# A helical minibinder against a DUF3800 domain-containing protein

The target was a DUF3800 domain-containing protein from Saccharopolyspora: MFVHAYVDESYDLTIGVYILTASIVDLDDAEEIRCALRELHTGNGKLHWHKSNPEHRRRFSKCLSTLPVRHLIVIGRGRLMSSERARRKCMEALLPSLEDMGVNIVMFEARQRVNDRHDINMVDACRRRKLISRLSVIFAPRDHELLLWLPDVACGTVLAAERGEASYLEQLGDSTQLAGIEIR

The starting design was a 69-residue minibinder: MDKERILKELDRIFEDFLEFMDRNKSKSLEEFKNFLKSITEAFRDVYGYTEEAEKIFDKHLKKFEKLFK

Modelled complex:
């Protein structure tokens, strides 16, 4: 079995929430998913949850709900937390779970160079602590891999739910698995 | 399991990236090489298709050079 994951973040520190989402794809399904995303992308210009109006968001969440994709979502909660500390804690929860689910390669959306160095260090720490062993981790700019759109939408639905609009997340139904952690 | 599927997925990732760079008129050979190298290394480390993955890498490097000089 060849399973890859694609990861994105979303957060609103004014309400104390940090979200890290992995969209999990079996390679047997990858072409079907890519085809669906290409059609959606062509009709909507650039696919970005943050910049989309409610009608587009409903279309995006509906599309995602029809795809053979699972989403593992880690929600970190805490007052006055920094996004980097929250990301580290969420990553420490996310990566072992992905490996336990049989994920071989996980791709994160690349950030600025300083932040990418922090991400590499976080992964190395997980390996030193033996939280992961065989999982390969890659960083890529959002626009370099179409499948990175999957967690962009999934993360967006979760953040919307944390802000009081749960209908997008509800559309995803059983494809989502949520885990909460406290950030102190 | 299916060697051919794994290599096809690798090839698809590189084709999508090359299309992105062409569409956005990005001409950074260094950025292109770094992405292709990191993906190739991950597939090699996980799936073990060293020679075949290197051929796919070289193919797309040549495509990049043809498109962007």
């Amino acid at each position: 079995m060849f399973v890859h994951a694609y990861v994105d973040e979303s957060y609103d520190l004014t309400i104390g929430v940090y979200i890290l989402t992995a969209s999990i794809v079996d390679l047997d399904d990858a072409e079907e998913i890519r085809c669906a995303l290409r059609e959606l992308h062509t009709g909507n210009g650039k696919l970005h949850w943050h910049k989309s109006n409610p009608e587009h968001r409903r279309r995006f969440s509906k599309c995602l709900s029809t795809l053979p994709v699972r989403h593992l979502i880690v929600i970190g909660r805490g007052r006055l937390m920094s996004s980097e500390r929250a990301r580290r804690k969420c990553m420490e929860a996310l990566l072992p779970s992905l490996e336990d689910m049989g994920v071989n390669i996980v791709m994160f959306e690349a950030r600025q160079r300083v932040n990418d160095r922090h991400d590499i260090n976080m992964v190395d720490a997980c390996r030193r602590r033996k939280l992961i062993s065989r999982l390969s981790v890659i960083f890529a700019p959002r626009d370099h891999e179409l499948l990175l759109w999957l967690p962009d939408v999934a993360c967006g639905t979760v953040l919307a739910a944390e802000r009081g609009e749960a209908s997008y997340l509800e559309q995803l139904g059983d494809s989502t698995q949520l885990a909460g952690i406290e950030i102190r | 399991m299916d060697k051919e599927r794994i290599l096809k997925e690798l090839d698809r990732i590189f084709e999508d990236f090359l299309e992105f760079m062409d569409r956005n008129k990005s001409k950074s050979l260094e950025e292109f090489k770094n992405f292709l190298k990191s993906i190739t290394e991950a597939f090699r480390d996980v799936y073990g298709y060293t020679e075949e993955a290197e051929k796919i890498f070289d193919k797309h490097l040549k495509k990049f050079e043809k498109l962007f000089k």

The binder's first helix met target residues L27, D28, E31, R34 and R38, largely through salt bridges, and reached the target's loop at D143 and H144. Its second helix also touched that loop and laid hydrophobic side chains over the target's strands at H4, I105 and I138.

All structures and outcomes here were computed, not measured. Each trial made one edit to the parent, the best design up to that point.

## The first helix

Trial 1 made the edit R12K. Binder R12 formed a salt bridge with target E31, rested against R34 and lay near the like charge of R38. The model indicated that the edit left the interface about as strong as before. The lysine touched E31 without the salt bridge and remained near R38, suggesting that the bridge contributed little. The parent was unchanged.

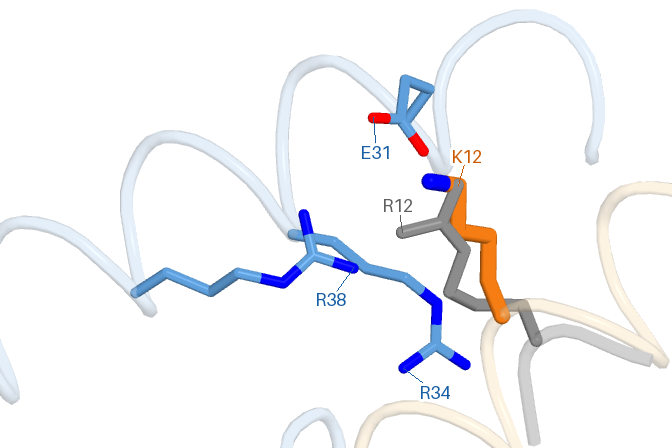
R12K beside target E31, R34 and R38, with the old side chain gray, the new one orange and target residues blue. These views use one predicted model apiece and draw its polar contacts as dashes; some don't hold up in repeat predictions, and the text doesn't count them.

Trial 2 tested F20L, at a binder phenylalanine that leaned on target D143. Once the edit was introduced, the predicted interaction strengthened greatly. The leucine settled among target H41, E145 and L146, while binder R23 gained a hydrogen bond to target T42 and binder R5 reached target F2. A smaller, branched side chain probably fitted a recess that the rigid ring could not. This design became the parent.

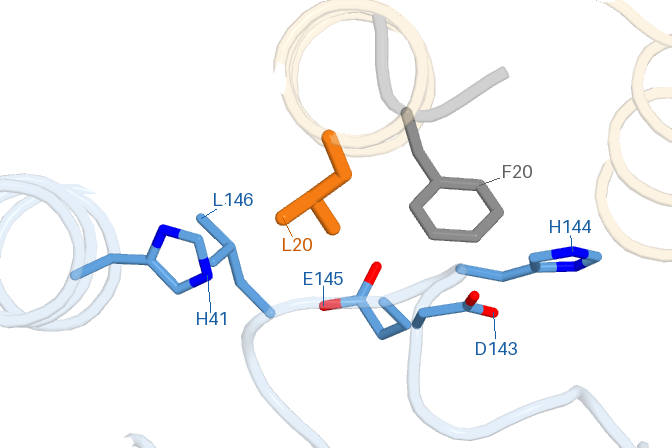
F20L with target H41 and D143 through L146.

## The strands and the neighboring loop

Trial 3 introduced F43Y in the second helix, where the binder's phenylalanine lay against target H4 and I105. Swapping in tyrosine gave a weaker predicted binder. The ring kept both partners, although the bond from binder R23 to target T42 disappeared. The added hydroxyl may have been costly to bury against the strands, and the edit was dropped.

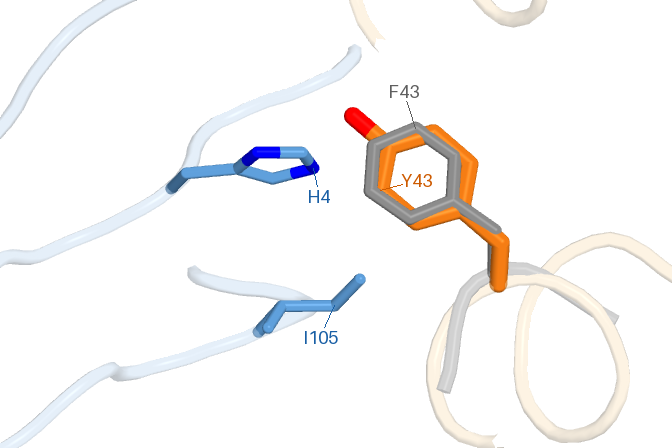
F43Y with target H4 and I105.

Trial 4 made L20Y, replacing the binder leucine that sat among target H41, E145 and L146. The modeled complex suggested much looser binding than the parent's. Like the original phenylalanine, tyrosine rested on target D143 instead, and binder R23 lost its bond to target T42. Aromatic bulk again seemed a poor fit, so leucine stayed.

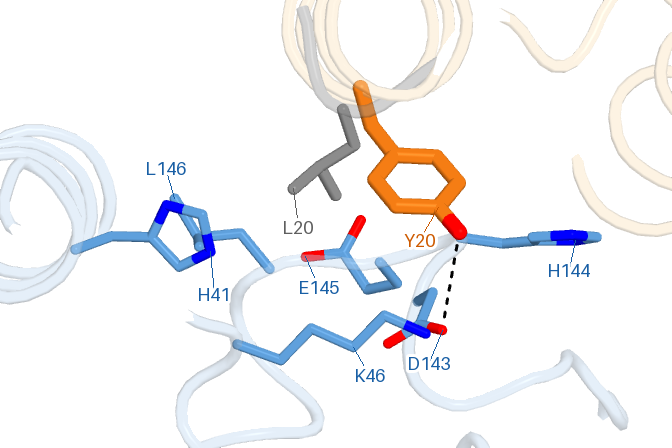
L20Y with target H41, K46 and D143 through L146.

Trial 5 tested I13Q, at a first-helix isoleucine that only grazed target R34 and E145. After the edit, the binder was predicted to hold the target far more loosely. Glutamine brushed those residues and target H4 and Y6, while binder R5 and R23 lost their links to target F2 and T42. Despite its light contacts, isoleucine may have filled a sheltered space where an amide was poorly satisfied. It was retained.

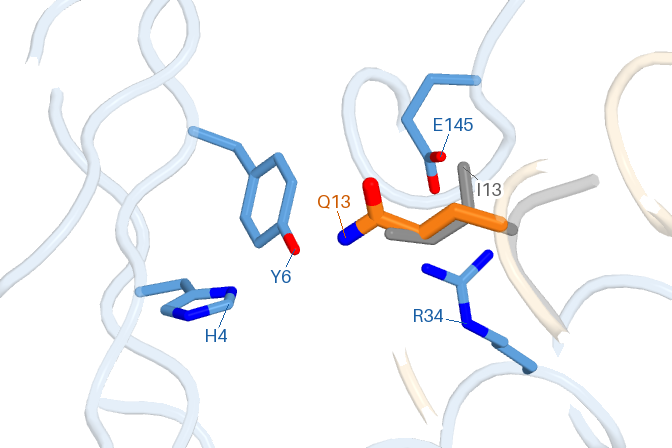
I13Q with target H4, Y6, R34 and E145.

Trial 6 introduced S38Q in the second helix, where the binder's serine scarcely reached target I138. By the model's account, the interface was about as strong as the parent's. Glutamine lay against I138 and hydrogen-bonded to the backbone of target F139. The binder gained other contacts along the target's P141 to H144 loop, but its R5, R23 and F35 lost theirs with target F2, T42 and H144. Gains and losses may have canceled, and the edit was not kept.

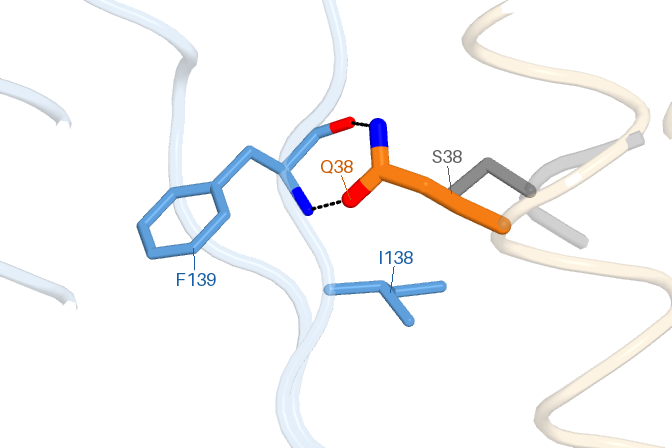
S38Q with target I138 and F139.

## Around the target's histidines

Trial 7 made R23H. The binder's arginine lay against target H41 and hydrogen-bonded to both H41 and T42. With histidine in place, the computed interaction weakened sharply. The new side chain found no lasting partner, and a fresh salt bridge between binder K27 and target D143 did not compensate. Histidine probably lacked the reach of arginine, which stayed.

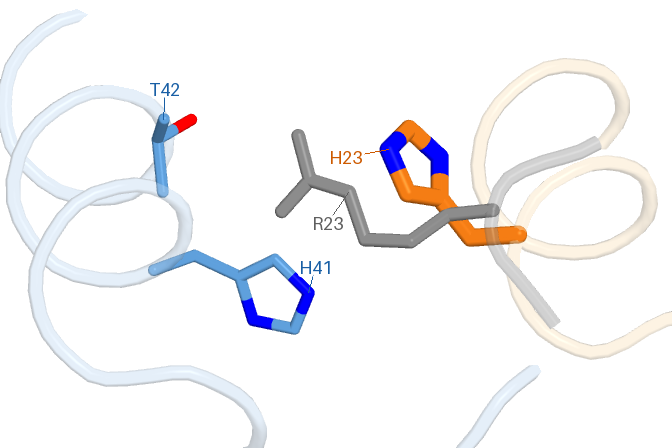
R23H with target H41 and T42.

Trial 8 tested F43H, returning to the binder ring that covered target H4 and I105. The swap was expected to leave a much weaker binder. Histidine kept I105 but lost H4. Together with the tyrosine result, this suggested that the patch preferred a wholly nonpolar ring, and phenylalanine remained.

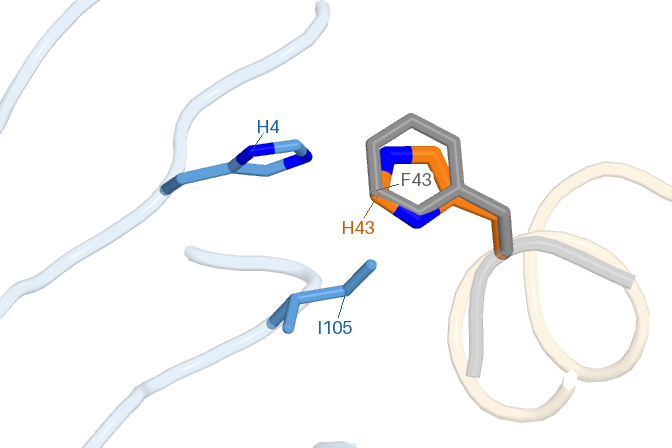
F43H with target H4 and I105.

## The length of the first helix

Trial 9 introduced I13K at the binder isoleucine that skimmed target R34 and E145. The modeled complex pointed to far looser binding. Lysine made a hydrogen bond to target Y6 and a salt bridge with E145, but brought its charge close to R34, and binder R23 lost target T42. Repulsion may have contributed, but neutral glutamine had also fared badly, so the loss of a hydrophobic side chain was the likelier common cause. The edit was discarded.

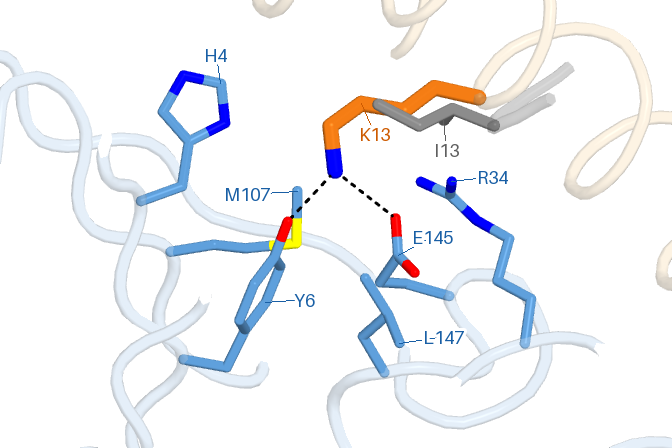
I13K with target H4, Y6, R34, M107, E145 and L147.

Trial 10 made I6A, shortening a binder side chain that rested on target F2. After this edit, the predicted hold was far looser than the parent's. The model could not place the binder reliably, so no new contacts could be read. Alanine was plausibly too small to preserve the hydrophobic contact, and isoleucine was kept.

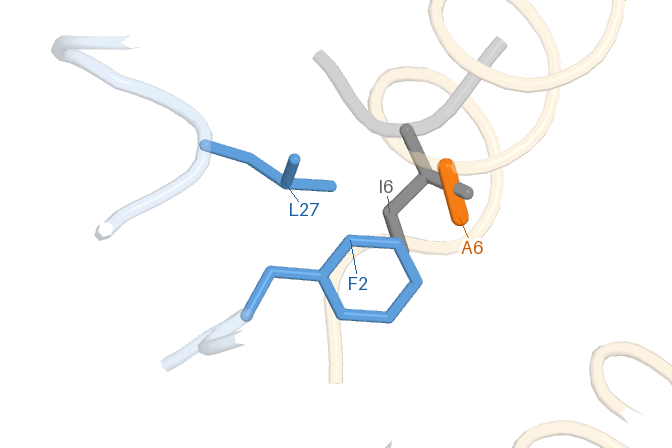
I6A with target F2 and L27.

Trial 11 tested F17S, at a binder ring that lay against target H144. The model indicated a stronger interface. Serine stayed in contact with H144 and added a hydrogen bond to it. Binder M21 and F32 now also met that histidine, and binder L20 reached target D143. Removing the ring probably let the target's loop nestle closer while giving it a polar partner. This design, carrying F20L and F17S, became the parent.

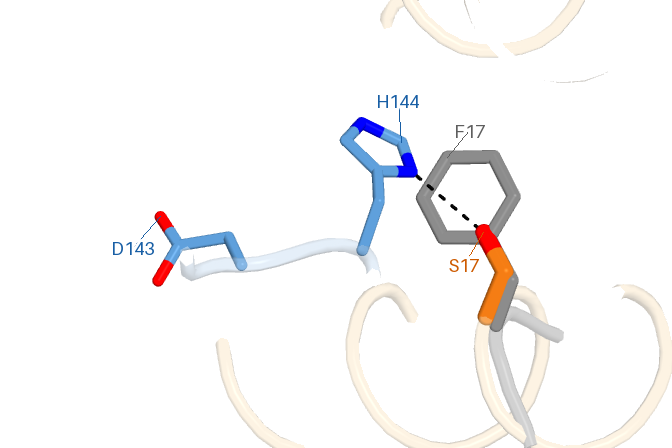
F17S with target D143 and H144.

Trial 12 made L20F, restoring the original residue where binder L20 now touched target H41 and D143 through L146. Once the ring was back, the predicted interaction weakened greatly. Phenylalanine kept only H41 and D143. The apparent preference for leucine's shape therefore held even with serine at binder position 17, and the parent stood.

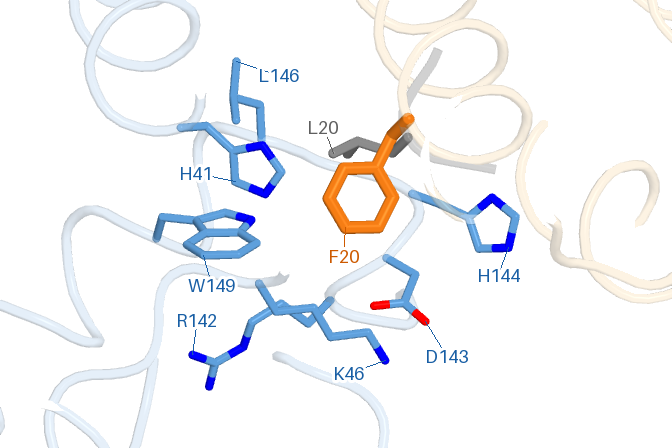
L20F with target H41, K46, R142, D143, H144, L146 and W149.

## The charged face

Trial 13 introduced D16Y. The binder's aspartate formed salt bridges with target R34 and R38. Swapping in tyrosine gave a far weaker predicted binder. No dependable pose emerged, so the explanation remained tentative: the edit removed the negative charge that paired with those arginines and added bulk beside them. Aspartate stayed.

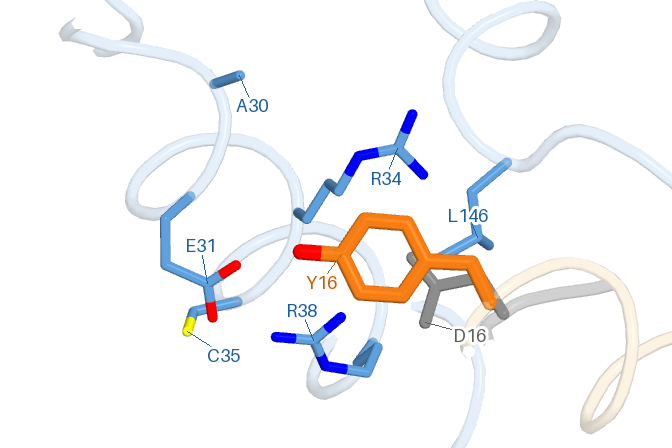
D16Y laid onto the parent's pose, with target A30, E31, R34, C35, R38 and L146.

Trial 14 tested R5H, at a binder arginine salt-bridged to target D28. The modeled complex suggested that binding loosened greatly. Histidine made only glancing contact with D28. Being shorter and mostly uncharged, it probably could not sustain the ion pair, and the edit was set aside.

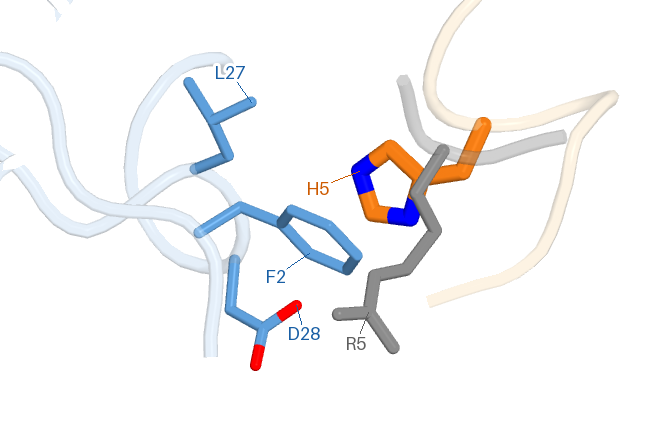
R5H with target F2, L27 and D28.

## The loop and the helix at E31

Trial 15 made F35M in the second helix, where the binder's ring touched target A140, H144 and E145. After the edit, the binder was computed to grip less tightly than the parent. Methionine kept A140 and H144 but traded E145 for P141, and binder I39 reached target M107. The hydrogen bond from binder S17 shifted to the backbone of H144, and binder F32 lost that histidine. The rigid ring may have organized this cluster better than a flexible chain, and it was retained.

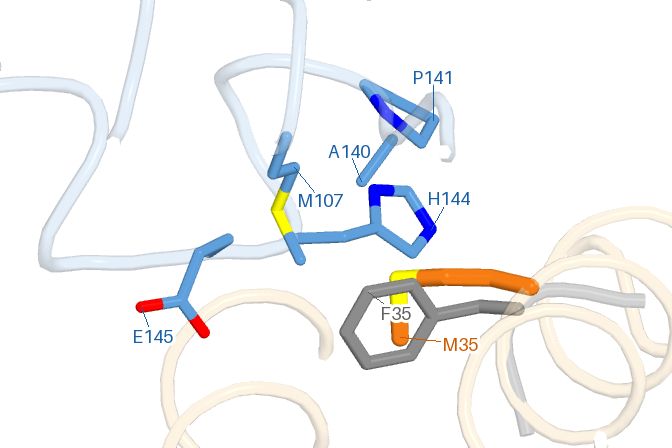
F35M with target M107, A140, P141, H144 and E145.

Trial 16 tested R12P, at the binder arginine that paired with target E31, lay against R34 and sat near R38. The model rated the interface about as strong as the parent's. Proline only brushed those residues, while binder I6 lost target F2 and binder E9 lost its salt bridge with target R34. Because proline usually disrupts helices, this tolerance was surprising, and the contacts did not explain it. The parent was unchanged.

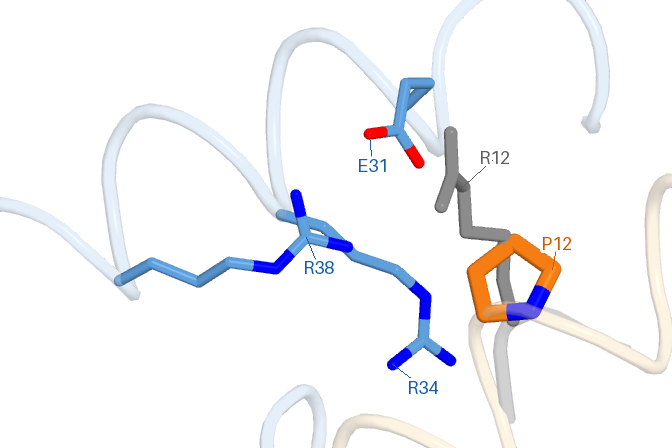
R12P with target E31, R34 and R38.

## What the target favored

The best design came from trial 11 and carried F20L and F17S. It had a confidently modeled interface and was predicted to bind far better than the start.

Its sequence was: MDKERILKELDRIFEDSLELMDRNKSKSLEEFKNFLKSITEAFRDVYGYTEEAEKIFDKHLKKFEKLFK

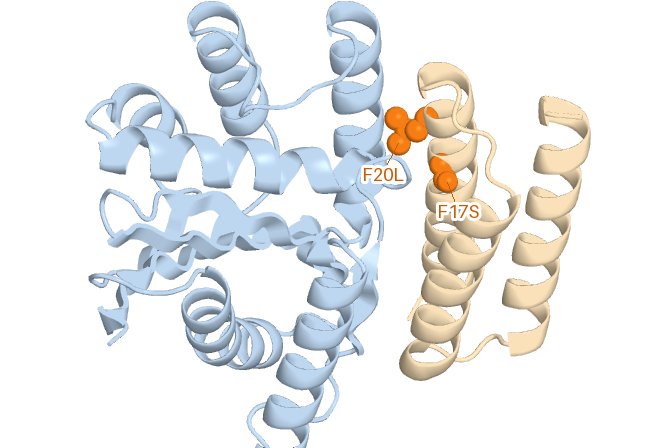
The final complex, with the target pale blue, the binder pale orange and the side chains that differ from the start as orange spheres.

Near the target's H41 and its D143 to L146 stretch, the predictions favored leucine at binder position 20, a small polar serine at 17, a long arginine at 23 and phenylalanine at 35. Elsewhere they favored hydrophobic binder residues: I6 against target F2, F43 over target H4 and I105, and I13 despite its sparse contacts. They also favored complementary charges, with binder R5 facing target D28 and binder D16 facing target R34 and R38.

Binder positions 12 and 38 tolerated the edits tried without predicted gain. The predictions argued against aromatic rings at binder positions 16, 17 and 20, polar groups at 13 and 43, shorter side chains at 5, 6 and 23, and a flexible methionine at 35.